Q: The target is the FlgN protein from Planctomycetota: MPTNPTTSPTESLANLVRQKRRLLEQLVMLGRRQREMIEAGEAASLLQLLGGKQQLITGLQILERGLDAFRKEDPDARQWSSPAQRAACKADADACNDLLAEVIDTEQAHERLMTDRRDDLAKRLHQAQSAHAASSAYKPHLRGQRPRPVAVVDVSAPLSESLDLSTSD

The starting minibinder is: MSFEEFAKYFKENPDIAKDALKWLESQKGYPPEVIEAMKLVVKGEDKDKVKKLPEDVKLLIRVIIAHGLPYLLLKRIFKNS

Folding the sequences together gives this model.
């Protein structure tokens, strides 16, 4: 099978590094939103955001496997099409290192923030469920669901509609 | 992610499930019954017992597991660095 002569190894490398940079930028942005949601106690929105974050990290894993082949090469043997191409790839790689450090620091901060806000998050979840119970004098039996208990905020669903809000029988 | 989706994910990724159980052992400040329920979700065991929990507890379990999963995946990609 002939190789595609218009796609050089250095072009493939630069593309993978650029894609890695883009994924890391998205992870940084999601981390900022995640912090806000933890502080606000928005459990349903958090759950949705974390699903999206997992998808981005899976994509990063695929990119890292693609980069492994290039890590086995002699870097001085690479034939860059121009000094500008090499410089742009290096800039993207340097940005990836900085962004990765920020992503890791953010994950550690979220772990601490979740622990520090444990009681506040529990209170907010309890208050949201009590507010739904107050619209009806009855709570359904334990088999049961409460009428509209769950996290009242879900960015992808109507705000006023609970799931199961999940709490009805 | 639903409990069924978590169970499927961890069944398909047993090495991540092992790391998740270790991560859960390190968690502090949560009631022991919540930690044990989270372990059952990761193991895919006693599904009826988990489903009988109060809805606010079940939501918290889903949030905690969904929060820890990206961290565990990042550690694996970069060899726990």

A: All structures and changes in binding described here are computed, and none has been checked by measurement.

Q: The first mutant combines Gly29Glu and Leu73Asp. In the binder, loop residue Gly29 grazes the target's Arg118, and Leu73, in helix 5, rests on the target's Ile57. What happens?

A: It is expected to be a weaker binder, so the starting design remains the current lead. No reliable pose emerges, but burying a charged aspartate against Ile57 is probably costly.

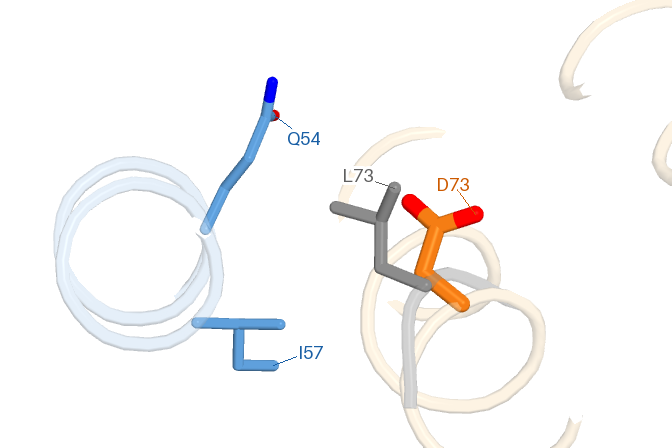
Leu73Asp laid onto the earlier pose near Gln54 and Ile57, with the old side chain gray, the new one orange and target residues blue. Dashes in these pictures mark polar contacts in a single prediction; the discussion ignores those that don't recur across predictions.

Q: What about Trp23Lys, Tyr30Gln, Asp56Leu and Leu73His? Trp23 brushes the target's Glu111, Tyr30 lies against its Arg118, Leu73 meets its Ile57, and Asp56 has no stable contact.

A: The prediction is a weaker binder, with an uncertain placement. Losing two aromatic rings and a leucine may strip away useful nonpolar surface, though the four effects cannot be separated.

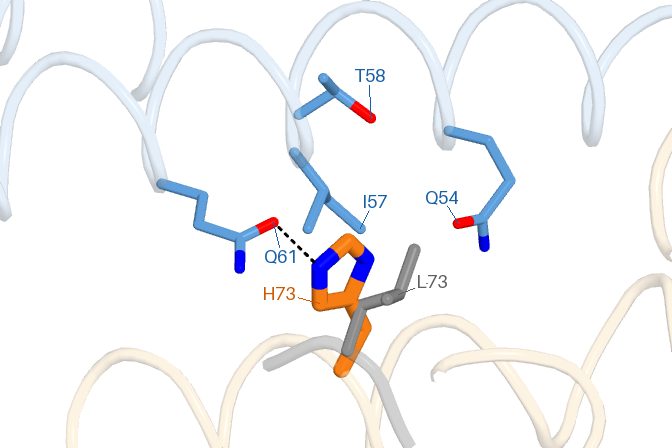
Leu73His beside the target's Gln54, Ile57, Thr58 and Gln61.

Q: And Glu55Arg with Ile77Met, both in helix 5? Glu55 makes no lasting contact, while Ile77 leans on the target's Gln61 and Glu64.

A: This mutant should be a weaker binder, and its pose is unresolved. Flexible methionine might fit less snugly than branched isoleucine, but the charge reversal could also matter.

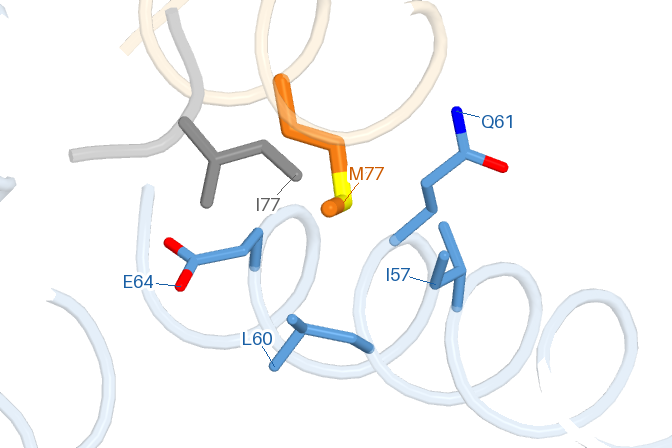
Ile77Met with the target's Ile57, Leu60, Gln61 and Glu64.

Q: Tyr9 in helix 1 and Leu69 in helix 5 both touch the target's Gln54. How do Tyr9Phe and Leu69Tyr fare?

A: Together they are expected to make a weaker binder. Without a trustworthy pose, one can only guess that a ring at position 69 fits poorly or that Tyr9's hydroxyl suits the polar glutamine.

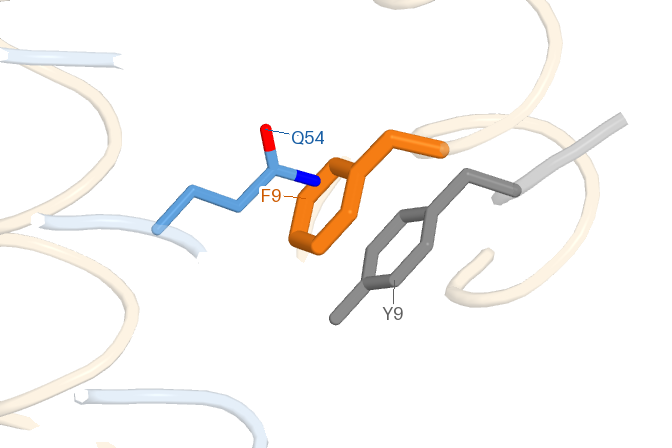
Tyr9Phe next to the target's Gln54.

Q: Suppose Leu69Phe is paired with Leu74Ala. Leu69 meets the target's Gln54, and Leu74 reaches its Ile57, Val103 and Glu107.

A: A weaker binder is predicted, again with no dependable pose. Alanine is probably too short to fill that largely hydrophobic patch, and the new ring may contribute too.

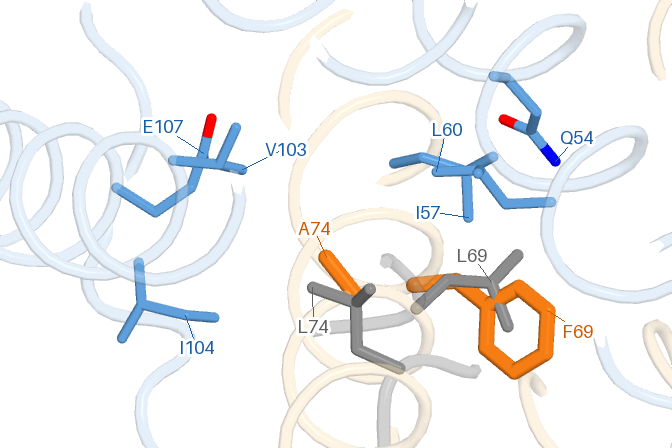
Leu74Ala and Leu69Phe among the target's Gln54, Ile57, Leu60, Val103, Ile104 and Glu107.

Q: Next come Tyr9Ser, Asp56Tyr, Leu60Ile and Ala66Val. Tyr9 touches the target's Gln54, Leu60 skims its Leu121 and Leu125, Ala66 sits on its Leu50, and Asp56 has no regular partner.

A: The mutant is expected to be a weaker binder and cannot be placed with confidence. Valine and isoleucine branch close to the backbone and suit helices less well, which is one possible cause among several.

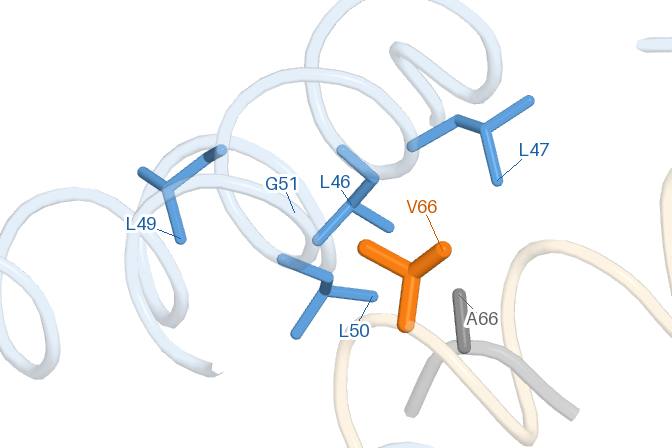
Ala66Val laid onto the earlier pose, near the target's Leu46, Leu47, Leu49, Leu50 and Gly51.

Q: What do Tyr30Trp and Glu55Lys do? Tyr30 lies along the target's Arg118, and Glu55 has no settled contact.

A: Predicted binding is about the same, so neither is kept. In a shifted pose, Trp30 touches both Arg118 and the target's Leu121, while Lys55 stays free. The binder's Pro31 and Val57 also gain contacts, with Ala122 and Leu125 respectively. Either ring seems able to cover the arginine, but the added contacts bring no clear benefit.

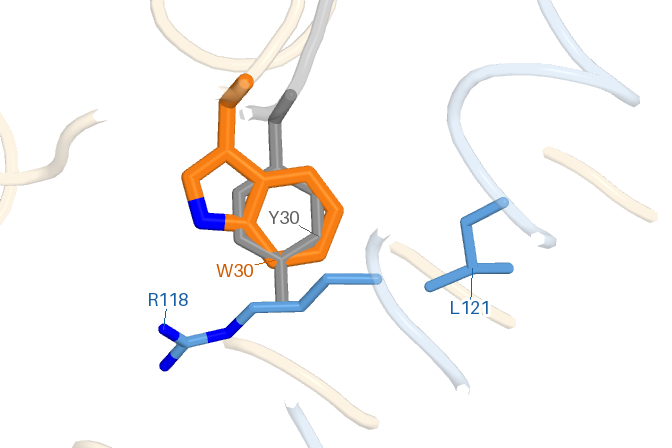
Tyr30Trp by the target's Arg118 and Leu121, with the old binder laid onto the new pose.

Q: Consider Leu60Phe and Pro70Ile in helix 5. Leu60 only brushes the target's Leu121 and Leu125, and Pro70 rests against its Lys53.

A: This is expected to be a much stronger binder, and it becomes the current lead. Phe60 presses against the target's Arg117 and Leu121, while Ile70 spans Leu50, Lys53 and Ile57. As the pose shifts, the binder's Pro31 meets Ala122 and Leu125, and its Asp56 forms a salt bridge with Arg124. Both new side chains plausibly bury more nonpolar surface, and removing proline may steady the helix, but their shares are unknown.

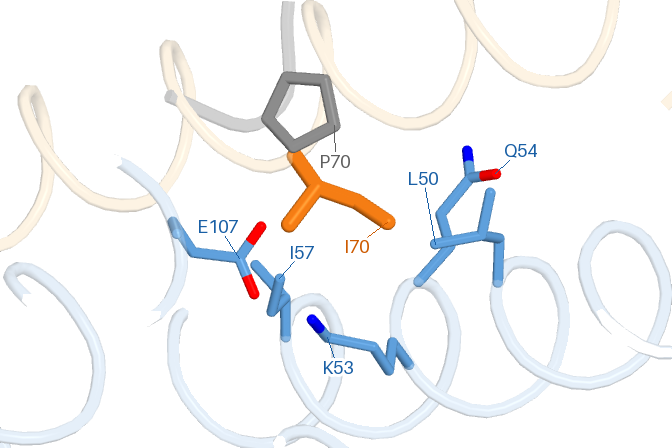
Pro70Ile with the target's Leu50, Lys53, Gln54, Ile57 and Glu107.

Q: How does the current lead respond to Val57Arg and Phe60Gly? Val57 touches the target's Leu121 and Leu125, and Phe60 its Arg117 and Leu121.

A: It becomes a far weaker binder in the prediction. Neither new residue holds a contact, the pose moves, and the salt bridge to Arg124 disappears. Glycine probably leaves a cavity, while arginine brings charge to a pair of leucines.

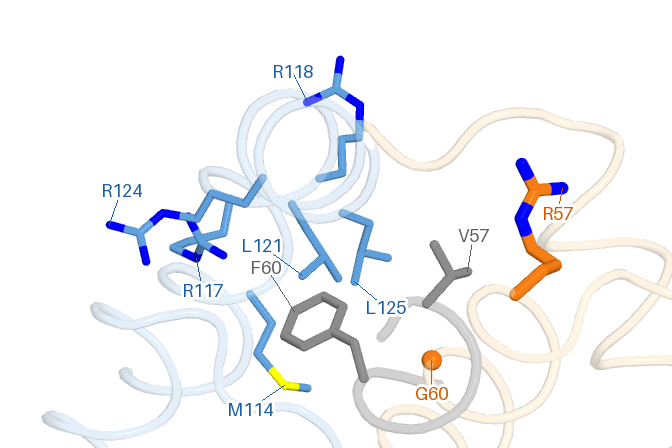
Phe60Gly and Val57Arg near the target's Met114, Arg117, Arg118, Leu121, Arg124 and Leu125.

Q: What of Glu33Leu and Val63Met? Glu33, in helix 3, grazes the target's Gln129, and Val63, in helix 5, nestles against its Leu46 and Leu47.

A: Expect a weaker binder. Leu33 finds no partner and Met63 keeps only Leu46. The binder shifts, losing the Arg124 salt bridge and Phe60's contact with Arg117, which suggests that compact valine fits here better than a long chain.

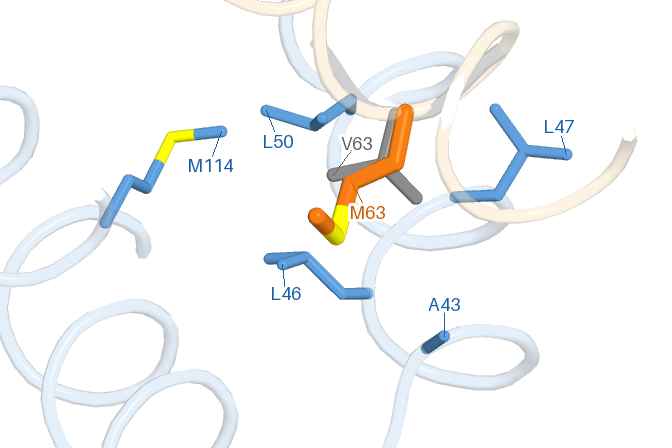
Val63Met among the target's Ala43, Leu46, Leu47, Leu50 and Met114.

Q: And Gly29Ala with Ala66Gly? Gly29 is just within reach of the target's Arg118, and Ala66 sits on its Leu50.

A: The modelled strength is essentially unchanged, and the current lead stays. In the shifted pose, Ala29's backbone hydrogen-bonds to Arg118 in place of the binder's Lys28, while Gly66 nearly loses Leu50. Gains and losses may cancel.

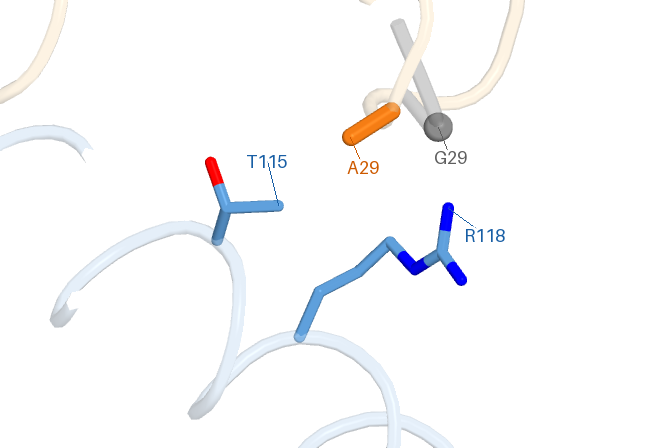
Gly29Ala near the target's Thr115 and Arg118, with the old binder laid onto the new pose.

Q: Pro31Phe and Asp46Leu both fall in binder loops. Pro31 touches the target's Ala122 and Leu125, while Asp46 has no consistent contact. What follows?

A: The mutant is expected to bind about as well as the current lead and is not adopted. The pose shifts, Phe31 retains only Ala122, and the binder's Leu46 stays unengaged. Extra hydrophobic bulk apparently adds little when it covers no more of the target.

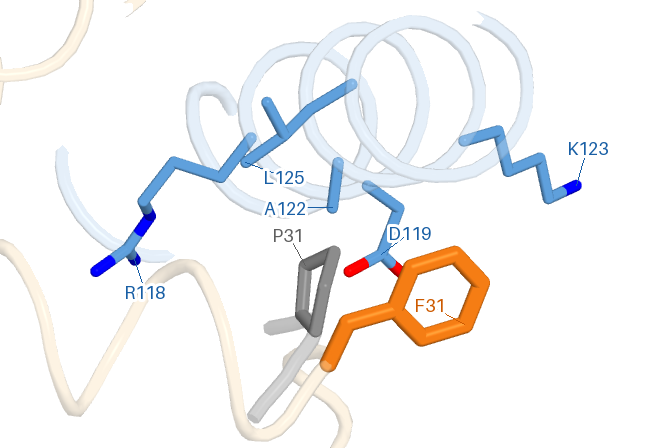
Pro31Phe beside the target's Arg118, Asp119, Ala122, Lys123 and Leu125.

Q: What about Leu59Ile and Phe78Lys, toward opposite ends of helix 5? Leu59 contacts the target's Ala43 and Ala44, and Phe78 its Leu100 and Ile104.

A: A much stronger binder is predicted, and both mutations pass into the current lead. Ile59 keeps only Ala43, and Lys78 keeps both partners. The binder's Pro54 gains Arg124, and its Ile70 takes over Glu107 from Leu74. Lysine's carbon chain can cover nonpolar residues while its charge stays in water, but the contacts do not explain so large a change.

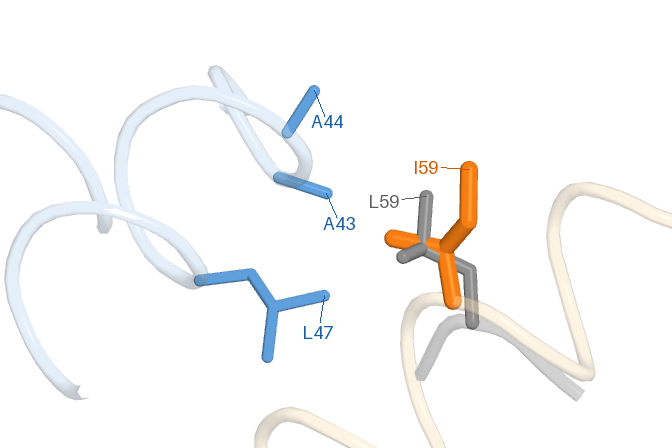
Leu59Ile with the target's Ala43, Ala44 and Leu47.

Q: Now take Tyr71Phe and Leu74His. Tyr71 lies against the target's Gln108 and hydrogen-bonds to it, while Leu74 sits among its Ile57, Val103 and Ile104.

A: The pair is expected to give a much weaker binder. Phe71, lacking the hydroxyl, loses Gln108, and His74 exchanges Ile104 for Glu107. The binder's Gln27 also loses its hydrogen bond to Glu111. Removing a polar anchor and putting a polar ring into a greasy patch could both hurt.

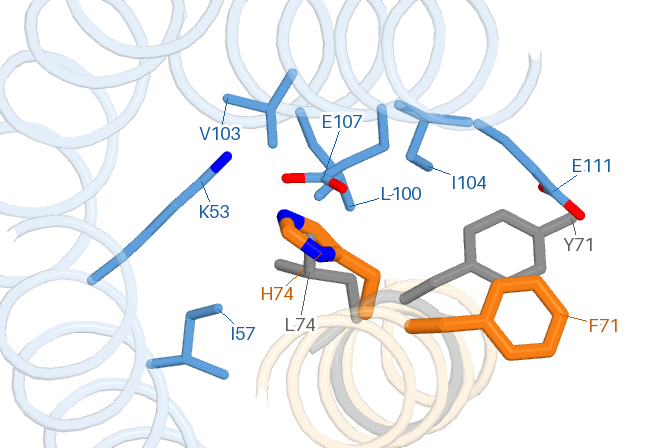
Leu74His and Tyr71Phe near the target's Lys53, Ile57, Leu100, Val103, Ile104, Glu107 and Glu111.

Q: How about Ala20Met, Lys28Thr, Met38Ala and Arg62Lys? Lys28 brushes the target's Arg118 and Arg62 rests on its Leu47, while Ala20 and Met38 make no regular contact with it.

A: This mutant should be a stronger binder, and it takes over as the current lead with all four. Thr28's backbone hydrogen-bonds to Arg118, Lys62 keeps Leu47, and Met20 and Ala38 remain unengaged. The pose adjusts, bringing the binder's His67 against His110 and its Tyr71 against Glu107. Removing a positive charge near Arg118 may help, though no single mutation can be credited.

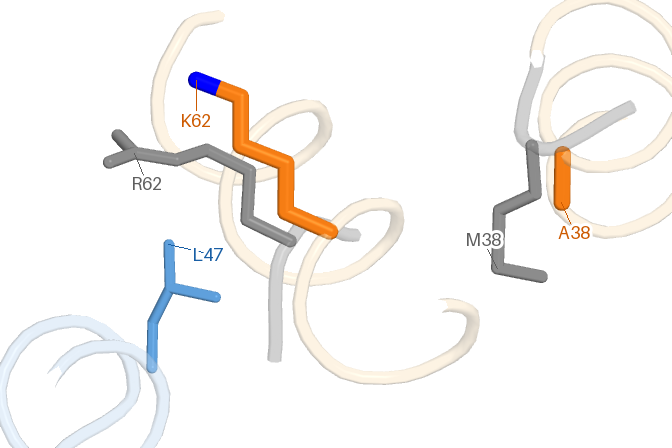
Arg62Lys and Met38Ala, shown with the target's Leu47.

Q: What happens with Val34Phe, Lys52Tyr, Leu69Phe and Ile77Met? Val34 touches the target's Leu121, Lys52 has no lasting partner, Leu69 grazes its Gln54, and Ile77 meets its Leu60, Gln61 and Glu64.

A: The prediction is a far weaker binder. Phe34 adds Ala122 and Leu125, Tyr52 reaches His132, and Phe69 settles on Gln54, while Met77 loses Gln61. The added bulk may push the binder out of register, since the pose shifts and its Gln27 and Tyr30 let go of Glu111 and Arg118.

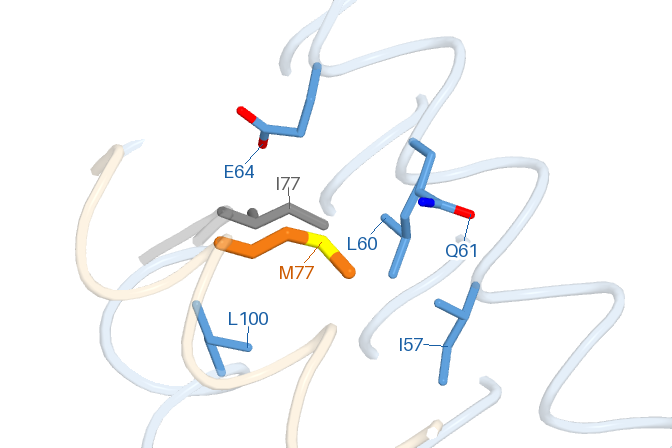
Ile77Met among the target's Ile57, Leu60, Gln61, Glu64 and Leu100.

Q: And Glu33Met, Glu36Asp, Leu74Val and Lys75Thr? Glu33 now lies on the target's Leu125, Leu74 on its Ile57, Val103 and Ile104, and Lys75 on its Ile104. Glu36 has no stable contact.

A: A much weaker binder is expected. Val74 keeps the same neighbors and Asp36 stays free, but Met33 and Thr75 only skim their partners. The pose moves, parting the binder's Phe60 from Ala43 and its Tyr71 from Glu107. Shorter, branched residues at 74 and 75 may fill the site less well and destabilize the helix.

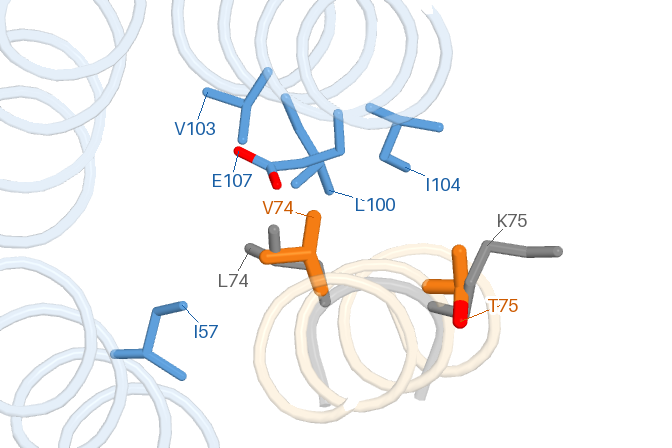
Leu74Val and Lys75Thr by the target's Ile57, Leu100, Val103, Ile104 and Glu107.

Q: What do Tyr30Thr and Leu69Phe do? Tyr30 lies against the target's Arg118, and Leu69 has only a glancing contact with its Gln54.

A: They are expected to yield a weaker binder. Thr30 still touches Arg118 and Phe69 engages Gln54, but the pose shifts and the binder's Phe60 loses Ala43, although its His67 gains Glu111. Threonine may cover the arginine less well than a ring, or Phe69 may disturb the fit.

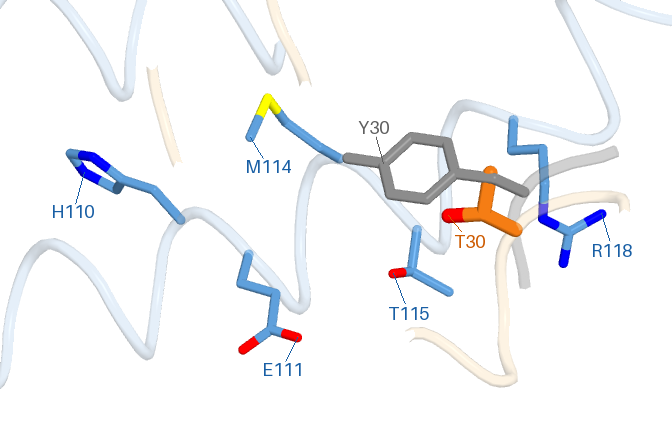
Tyr30Thr near the target's His110, Glu111, Met114, Thr115 and Arg118.

Q: Which design is best overall?

A: The current lead, carrying Ala20Met, Lys28Thr, Met38Ala, Leu59Ile, Leu60Phe, Arg62Lys, Pro70Ile and Phe78Lys. It has a confidently modelled interface and is expected to be a much stronger binder than the start.

Its sequence is: MSFEEFAKYFKENPDIAKDMLKWLESQTGYPPEVIEAAKLVVKGEDKDKVKKLPEDVKIFIKVIIAHGLIYLLLKRIKKNS

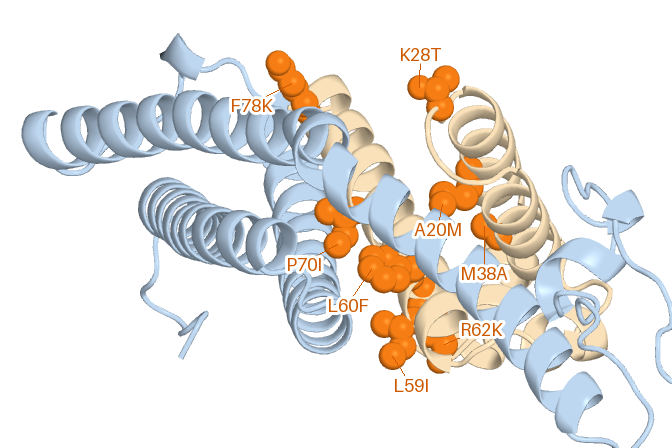
The final complex, with the target pale blue, the binder pale orange and the changed side chains as orange spheres.

Q: What does this target want from a binder?

A: The predictions favor a closely fitted, largely nonpolar face along helix 5. That means phenylalanine at binder position 60 against the target's Met114, Arg117 and Leu121, compact valines at 57 and 63 against its leucines, and isoleucine at 70 across Leu50, Lys53 and Ile57. Leucines at 73 and 74 and isoleucine at 77 extend that face, with Ile59 and Lys78 favored toward its ends.

Around it, the models favor Tyr71 beside the target's Gln108, an aromatic residue at 30 over Arg118, and loop hydrogen bonds from Gln27 to Glu111 and from the backbone of 28 to Arg118.

They disfavor charged or polar residues at 57, 73 and 74, shrinking 60 or 74, methionine at 63 or 77, and rings at 69. Every mutant changes several residues at once, so each preference is an inference.